The target is an HPt domain-containing protein from unclassified Desulfobacteraceae.

Target sequence: MNLRKLSKNLGLEEEEYLELFELFVESSMEDLNKLWFAIDIASTEKVARIAHSLKGASLNLGLNEFEEIAKAIAKTARNGQLEKTAQLAKTLQEKLDNAVGC

Starting minibinder sequence: SAVERLIRAQFDLAEAIRRFFPDSPHMLAIADDLVYNAEELIAAKDDPDIEDEDLRERYRLSRRNYIIAYRVYRRLRARQRAQ

Backbone model:
Amino acid sequence: MNLRKLSKNLGLEEEEYLELFELFVESSMEDLNKLWFAIDIASTEKVARIAHSLKGASLNLGLNEFEEIAKAIAKTARNGQLEKTAQLAKTLQEKLDNAVGC
Amino acid sequence: SAVERLIRAQFDLAEAIRRFFPDSPHMLAIADDLVYNAEELIAAKDDPDIEDEDLRERYRLSRRNYIIAYRVYRRLRARQRAQ
Repeated sequence: MNLRKLSKNLGLEEEEYLELFELFVESSMEDLNKLWFAIDIASTEKVARIAHSLKGASLNLGLNEFEEIAKAIAKTARNGQLEKTAQLAKTLQEKLDNAVGC
Repeated sequence: SAVERLIRAQFDLAEAIRRFFPDSPHMLAIADDLVYNAEELIAAKDDPDIEDEDLRERYRLSRRNYIIAYRVYRRLRARQRAQ
């Protein structure tokens, strides 16, 4: 994760971007827990709704990798492809965990 | 209600984004998402079969994205004014 490049792409100071990024990480960790539960109970509508929201939050901060994965989670869930959805959710979880470590 | 206030806030923010950042594809995409989320809340609010917990979940998800979008808008708009 290169905060300097990300903040520059949005036209924000690095410190300003970091505050918003921390808000994103904190709220997304909570949403991801709910996403896993929705997958466990095979609620494709809840999966798609949570994933779409994660996509929107990612879009707002210019986080292209998160945005693309979240979009794919929503699309595969709407198509009933929950096995693929779970694989994508694992990828998103790993990227989010790595972002916390930075 | 809080739902109705969030619906209006999202439309208002999208309008402001389009007015002050008409040449930014990123900001215009944010505005499009705000409108989408507002329309989803309208549909949920008007759905006679919606469960209270489902409406609350949709509200919370939409509110999180609104807060981030609003903070991005405010900071960029403040920089724009300073020029």

Every structure and every effect on binding here is a computational prediction, not a measurement.

What happens to affinity when the binder gets asparagine in place of Asp46, which has no lasting target contact, and leucine in place of Arg75, which forms salt bridges with the target's Glu16 and Glu19? Predicted affinity rises, and this mutant becomes the parent, the design that further swaps build on. Leu75 rests against the target's Leu12 and Glu16. Nonpolar packing may be worth more here than the salt bridges, though neither swap is tested alone.

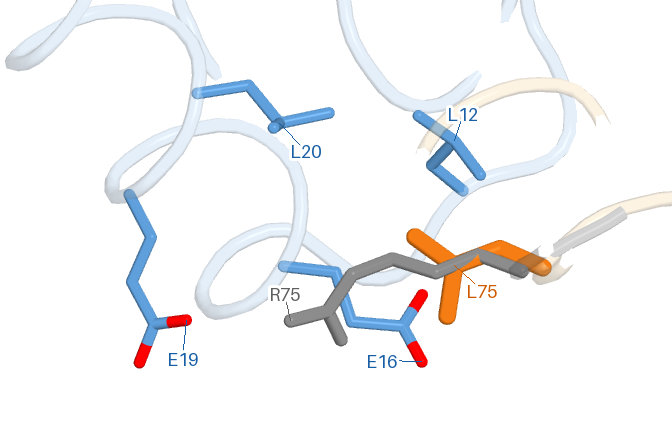
Leucine (orange) in place of the binder's Arg75 (gray), with target residues Leu12, Glu16, Glu19 and Leu20 in blue. Each close-up shows one of several predicted models, with close polar atoms joined by dashes; some don't hold up in repeat predictions, and the text doesn't count them.

The parent's Asp33 hydrogen-bonds to the target's His52, and its Arg60 pairs with the target's Glu30. With serine in place of Asp33 and alanine in place of Arg60, which way would binding move? Sharply downward, the prediction says. Ser33 only grazes the target's Gly56 and Leu59, and Ala60 keeps no contact. Both are probably too short to reach the old partners.

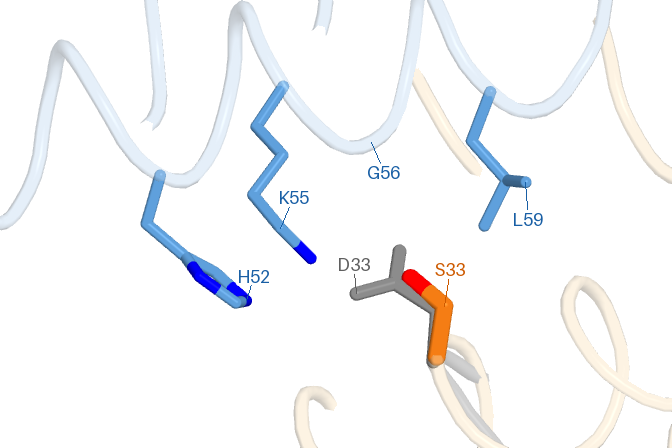
Serine in place of the binder's Asp33, with target residues His52, Lys55, Gly56 and Leu59.

Consider serine in place of Ile68, which lies against the target's Phe24, Asn60 and Leu61, plus tyrosine in place of Leu76, which covers the target's Gly11 and Leu12. Worth it? Probably not; binding is predicted to fall steeply. Ser68 hydrogen-bonds to the target's Asn60 and Tyr76 to its Leu10 backbone, but new polar bonds may be poor payment for uncovering a greasy patch.

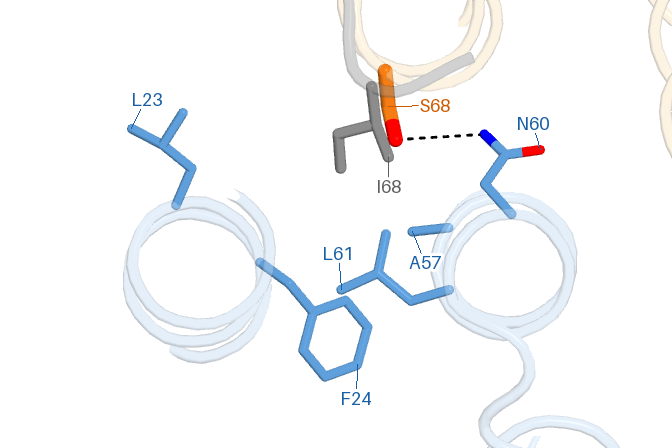
Serine in place of the binder's Ile68, with target residues Phe24, Asn60 and Leu61.

The binder's Arg58 pairs with the target's Glu45 but presses against its Arg49, while the binder's Val72 just brushes the target's Leu20, Asn60 and Leu61. True or false: threonine in place of Arg58 and isoleucine in place of Val72 would cost some binding? False; computed binding improves, and both swaps are kept. Thr58 hydrogen-bonds to Arg49, Ile72 settles against Leu20 and Asn60, and the binder's Asp54 gains salt bridges to the target's Lys46 and Arg49. Relief of repulsion between the arginines is one plausible cause.

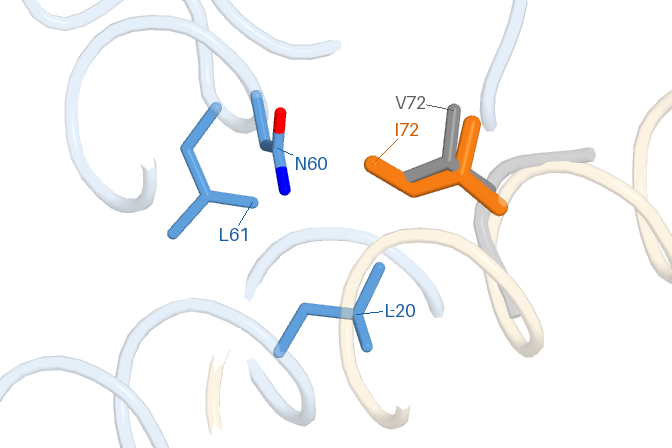
Isoleucine in place of the binder's Val72, with target residues Leu20, Asn60 and Leu61.

The parent's Tyr36 leans on the target's His52, and its Arg64 bonds with the target's Ser27, Asp31 and Ser53. Does a mutant with glutamine in place of Tyr36 and leucine in place of Arg64 lose affinity? Yes, a loss is predicted. Gln36 still meets His52, while Leu64 touches the target's Leu23 and Ser27 without any of arginine's polar bonds, which may explain the drop.

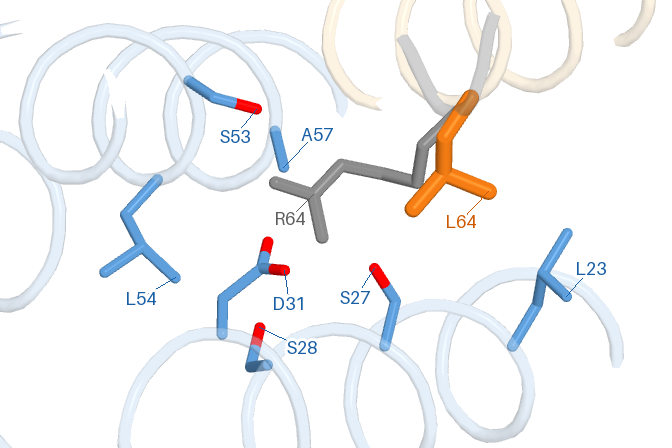
Leucine in place of the binder's Arg64, with target residues Leu23, Ser27, Asp31 and Ser53.

The binder's Leu61 nestles among the target's Arg49, Ile50 and Ser53, and its Arg79 bonds with the target's Gly11, Glu13 and Glu16. What happens to affinity with lysine in place of each? Modelled affinity plunges. Lys79 keeps the Glu16 salt bridge, but Lys61 leaves Ile50 and brings a positive charge near Arg49, likely trading good packing for repulsion.

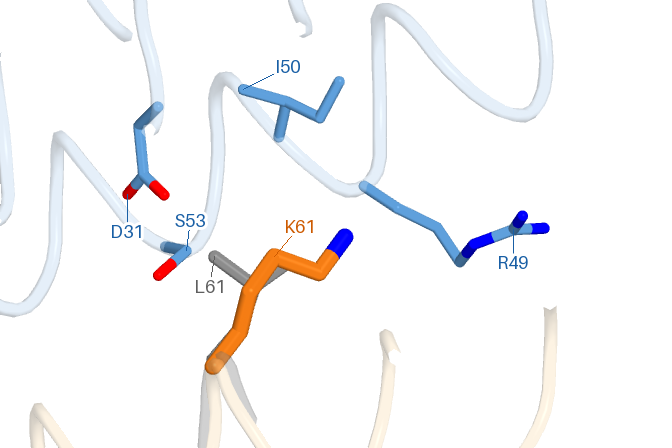
Lysine in place of the binder's Leu61, with target residues Arg49, Ile50 and Ser53.

Suppose the parent takes asparagine in place of that same Leu61, and isoleucine in place of Leu76, which sits on the target's Gly11 and Leu12. Where would binding go? Far downward, by prediction. Asn61 packs against only the target's Ser53, and Ile76 only its Leu12. Asparagine is neutral, so lost nonpolar contact at position 61 may hurt even without repulsion.

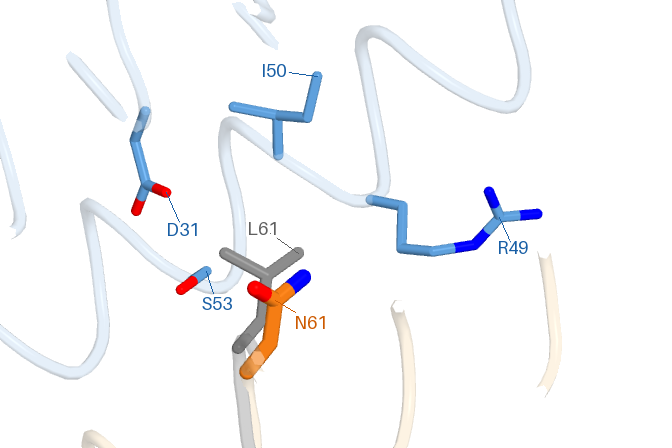
Asparagine in place of the binder's Leu61, with target residues Arg49, Ile50 and Ser53.

How about isoleucine in place of Arg64, partner to the target's Ser27, Asp31 and Ser53, with lysine in place of Asn65, which hydrogen-bonds to that serine's side chain and backbone? Probably not worth it; a large fall in binding is expected. Ile64 touches Ser27 and Lys65 lies along the target's Ser53, Gly56 and Ala57, but contact alone apparently cannot replace the polar network.

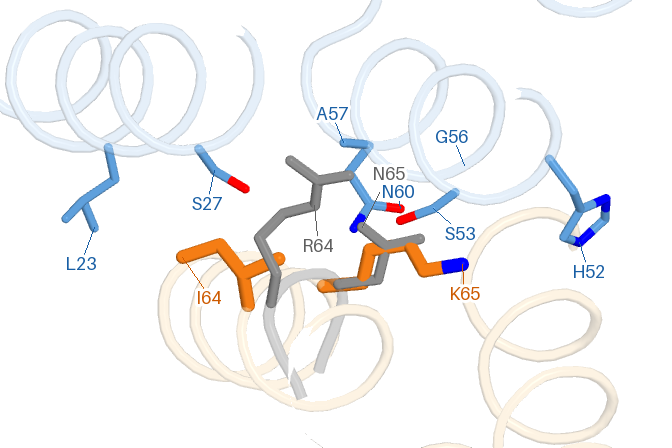
Isoleucine and lysine in place of the binder's Arg64 and Asn65, with target residues Ser27, Ser53, Gly56 and Ala57.

The parent's Arg60 pairs with the target's Glu30 and Asp31, while its Asn65 holds the target's Ser53. True or false: tyrosine in place of Arg60 and histidine in place of Asn65 would cost binding? True, predicted binding weakens. Tyr60 hydrogen-bonds to Glu30, and His65 shifts to the target's Gly56 and Asn60. The missing salt bridges, the missing Ser53 bonds or both could be responsible.

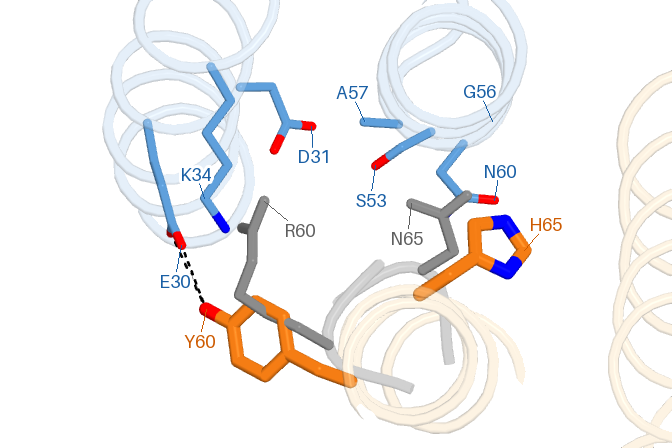
Tyrosine and histidine in place of the binder's Arg60 and Asn65, with target residues Glu30, Asp31, Ser53 and Asn60.

Does the binder lose affinity with aspartate in place of Tyr70, which has no consistent contact with the target? No, it gains predicted affinity, and this mutant becomes the parent. Asp70 also stays off the target, so the contacts do not explain the gain.

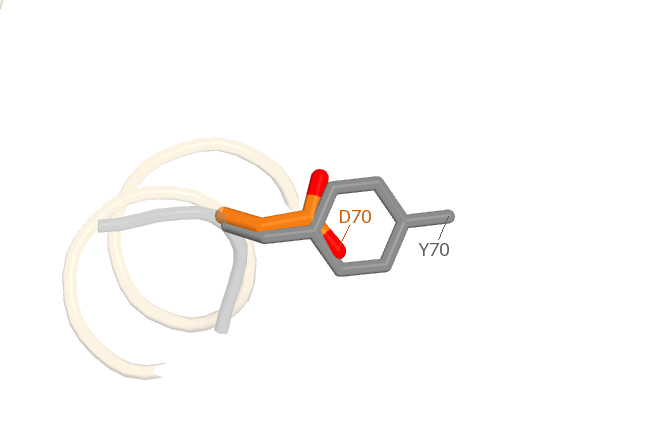
Aspartate in place of the binder's Tyr70, with no target residue near enough to show.

What happens to affinity when valine returns in place of Ile72, which rests on the target's Leu20 and Asn60? Computed affinity holds about steady, and the parent keeps isoleucine. Val72 hardly reaches those residues, which suggests that the earlier paired gain owed more to replacing Arg58.

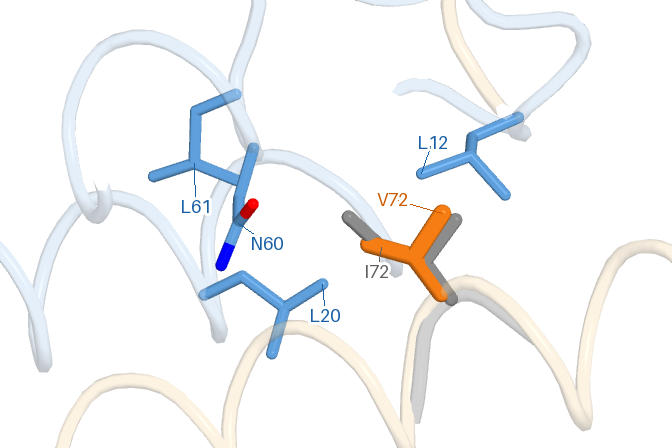
Valine in place of the binder's Ile72, with target residues Leu20 and Asn60.

The binder's Arg71 pairs with the target's Glu19 and touches its Leu20. Which way would binding move with phenylalanine in place of Arg71 and proline in place of Leu61, the residue against the target's Arg49, Ile50 and Ser53? Steeply downward, as modelled. Phe71 keeps only Leu20, and Pro61 only Ser53. Proline also lacks the backbone hydrogen that helices rely on, so it may distort the binder's third helix.

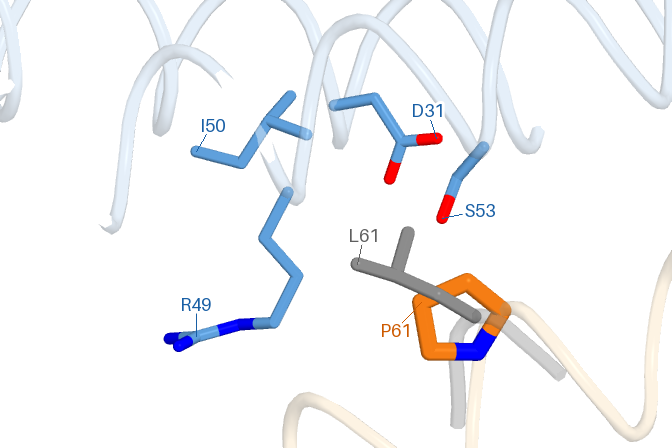
Proline in place of the binder's Leu61, with target residues Arg49, Ile50 and Ser53.

Take glycine in place of the binder's Asp49, a loop residue with no regular target contact, and isoleucine in place of Thr58, which hydrogen-bonds to the target's Arg49. Worth it? Not for binding; little change is expected, and the parent stands. Ile58 simply lies against Arg49, hinting that avoiding positive charge here matters more than making the hydrogen bond.

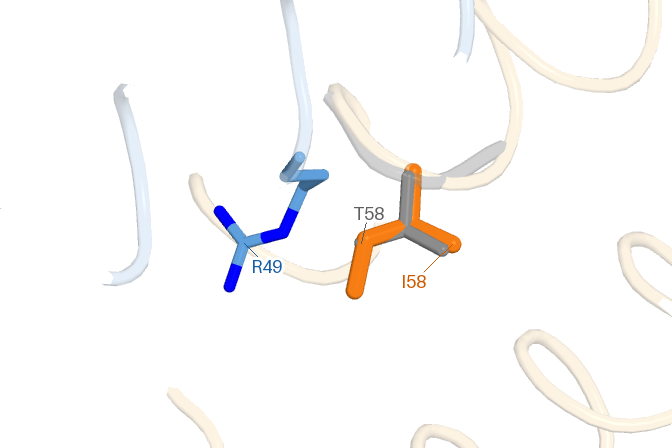
Isoleucine in place of the binder's Thr58, with the target's Arg49.

The parent's Arg64 bonds with the target's Ser27, Asp31 and Ser53, while its Ala69 skims the target's Asn60. True or false: tryptophan in place of Arg64 and arginine in place of Ala69 would cost binding? False; predicted binding is retained, though neither swap is adopted. Trp64 meets the target's Leu23 and still hydrogen-bonds to Ser27, which leucine and isoleucine side chains cannot do. Arg69 adds hydrogen bonds to the target's Gly56 backbone and Asn60, perhaps offsetting the lost salt bridge.

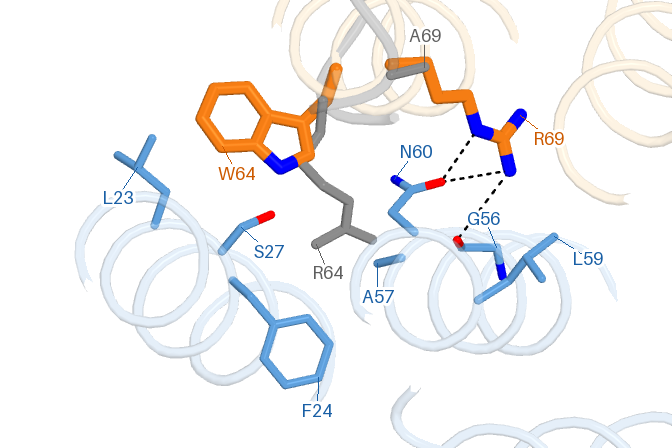
Tryptophan and arginine in place of the binder's Arg64 and Ala69, with target residues Leu23, Ser27, Gly56 and Asn60.

The binder's Leu75 touches the target's Leu12 and Glu16, and its Arg79 bonds with the target's Gly11, Glu13 and Glu16. Does a mutant with tryptophan in place of Leu75 and tyrosine in place of Arg79 lose affinity? No, modelled affinity is about level, and the parent stays. Trp75 also reaches the target's Leu20, and Tyr79 hydrogen-bonds to Glu16, so extra packing may balance lost charge pairing.

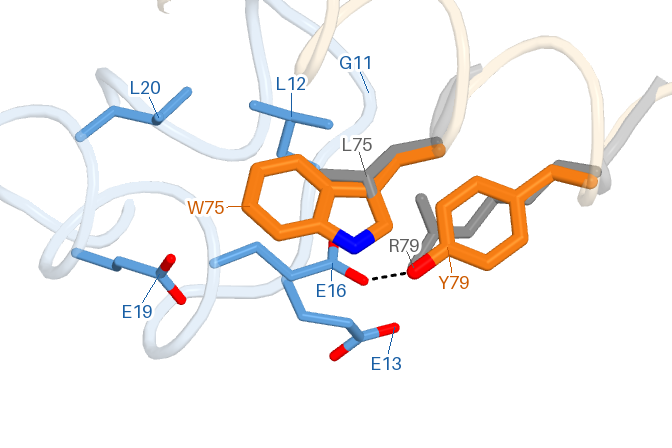
Tryptophan and tyrosine in place of the binder's Leu75 and Arg79, with target residues Leu12, Glu13, Glu16 and Leu20.

What happens to affinity with lysine in place of Leu61 and aspartate in place of Asn65, when both old residues grip the target's Ser53? Predicted affinity falls a long way. Lys61 hydrogen-bonds to the target's His52 but gives up its packing with Arg49 and Ile50. Asp65 retains only a backbone bond to the target's Asn60, possibly because its side chain, unlike asparagine's, cannot donate a hydrogen bond to Ser53.

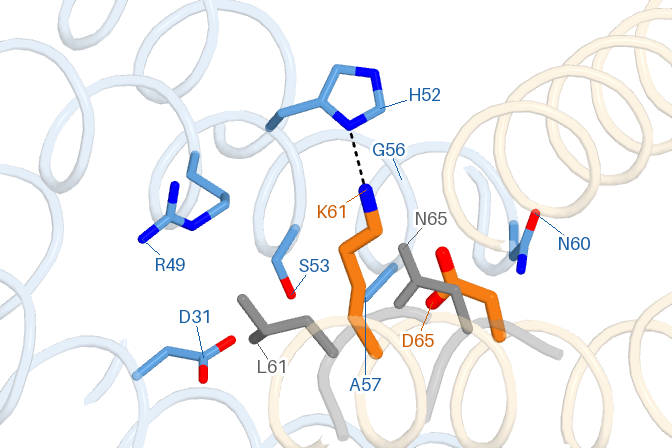
Lysine and aspartate in place of the binder's Leu61 and Asn65, with target residues Arg49, His52, Ser53 and Asn60.

If the parent acquires lysine in place of Asp33, which hydrogen-bonds to the target's His52, where does binding go? Sharply downward, the computation says. Lys33 still bonds to His52 and touches the target's Gly56, but the binder's Asn65 loses its hold on the target's Ser53. The long, positive side chain may be nudging the interface out of alignment.

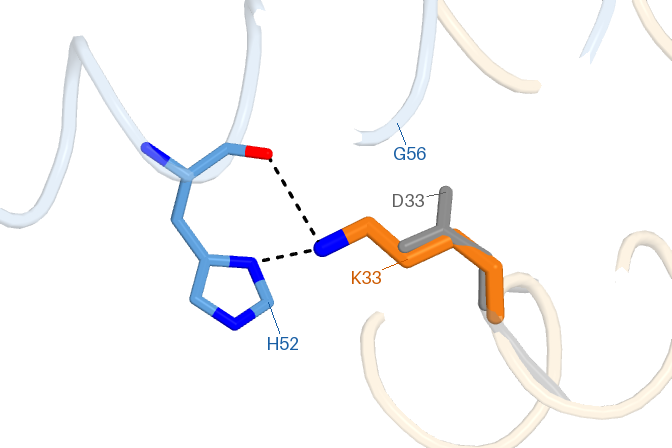
Lysine in place of the binder's Asp33, with target residues His52 and Gly56.

The best design overall carries Asn46, Thr58, Asp70, Ile72 and Leu75. It is predicted to bind far better than the starting design, with a confidently modelled interface.

Final sequence: SAVERLIRAQFDLAEAIRRFFPDSPHMLAIADDLVYNAEELIAAKNDPDIEDEDLRETYRLSRRNYIIADRIYRLLRARQRAQ

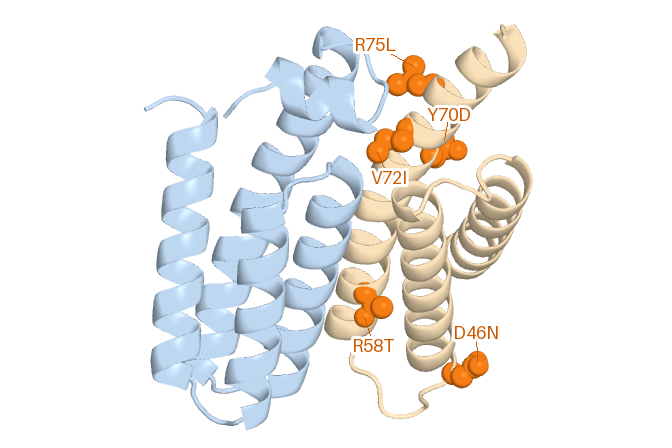
The final complex, with the target pale blue, the binder pale orange and side chains that differ from the start as orange spheres.

So what does this target want from a binder? The predictions favor a third helix that combines nonpolar packing with well-placed hydrogen bonds. Leucine at position 61 covers the target's Arg49, Ile50 and Ser53, and isoleucine at 68 meets the target's Asn60 and Leu61. Between them, asparagine at 65 holds Ser53, and position 64 seems to need a large hydrogen-bond donor for the target's Ser27. On the second helix, aspartate at 33 is favored opposite the target's His52. Arg60, Arg71 and Leu76 also look worth keeping in the binder, though like most of these positions they are judged only through paired swaps.

There is more room elsewhere: the predictions accept threonine or isoleucine at 58, valine or isoleucine at 72, and aromatic residues at 75 and 79 together. They also favor aspartate at 70, for no evident reason. They argue against positive charge beside the target's Arg49, lysine at 33, polar residues or proline at 61, a small polar residue at 68, and swaps that break the hydrogen bonds around the target's Ser53.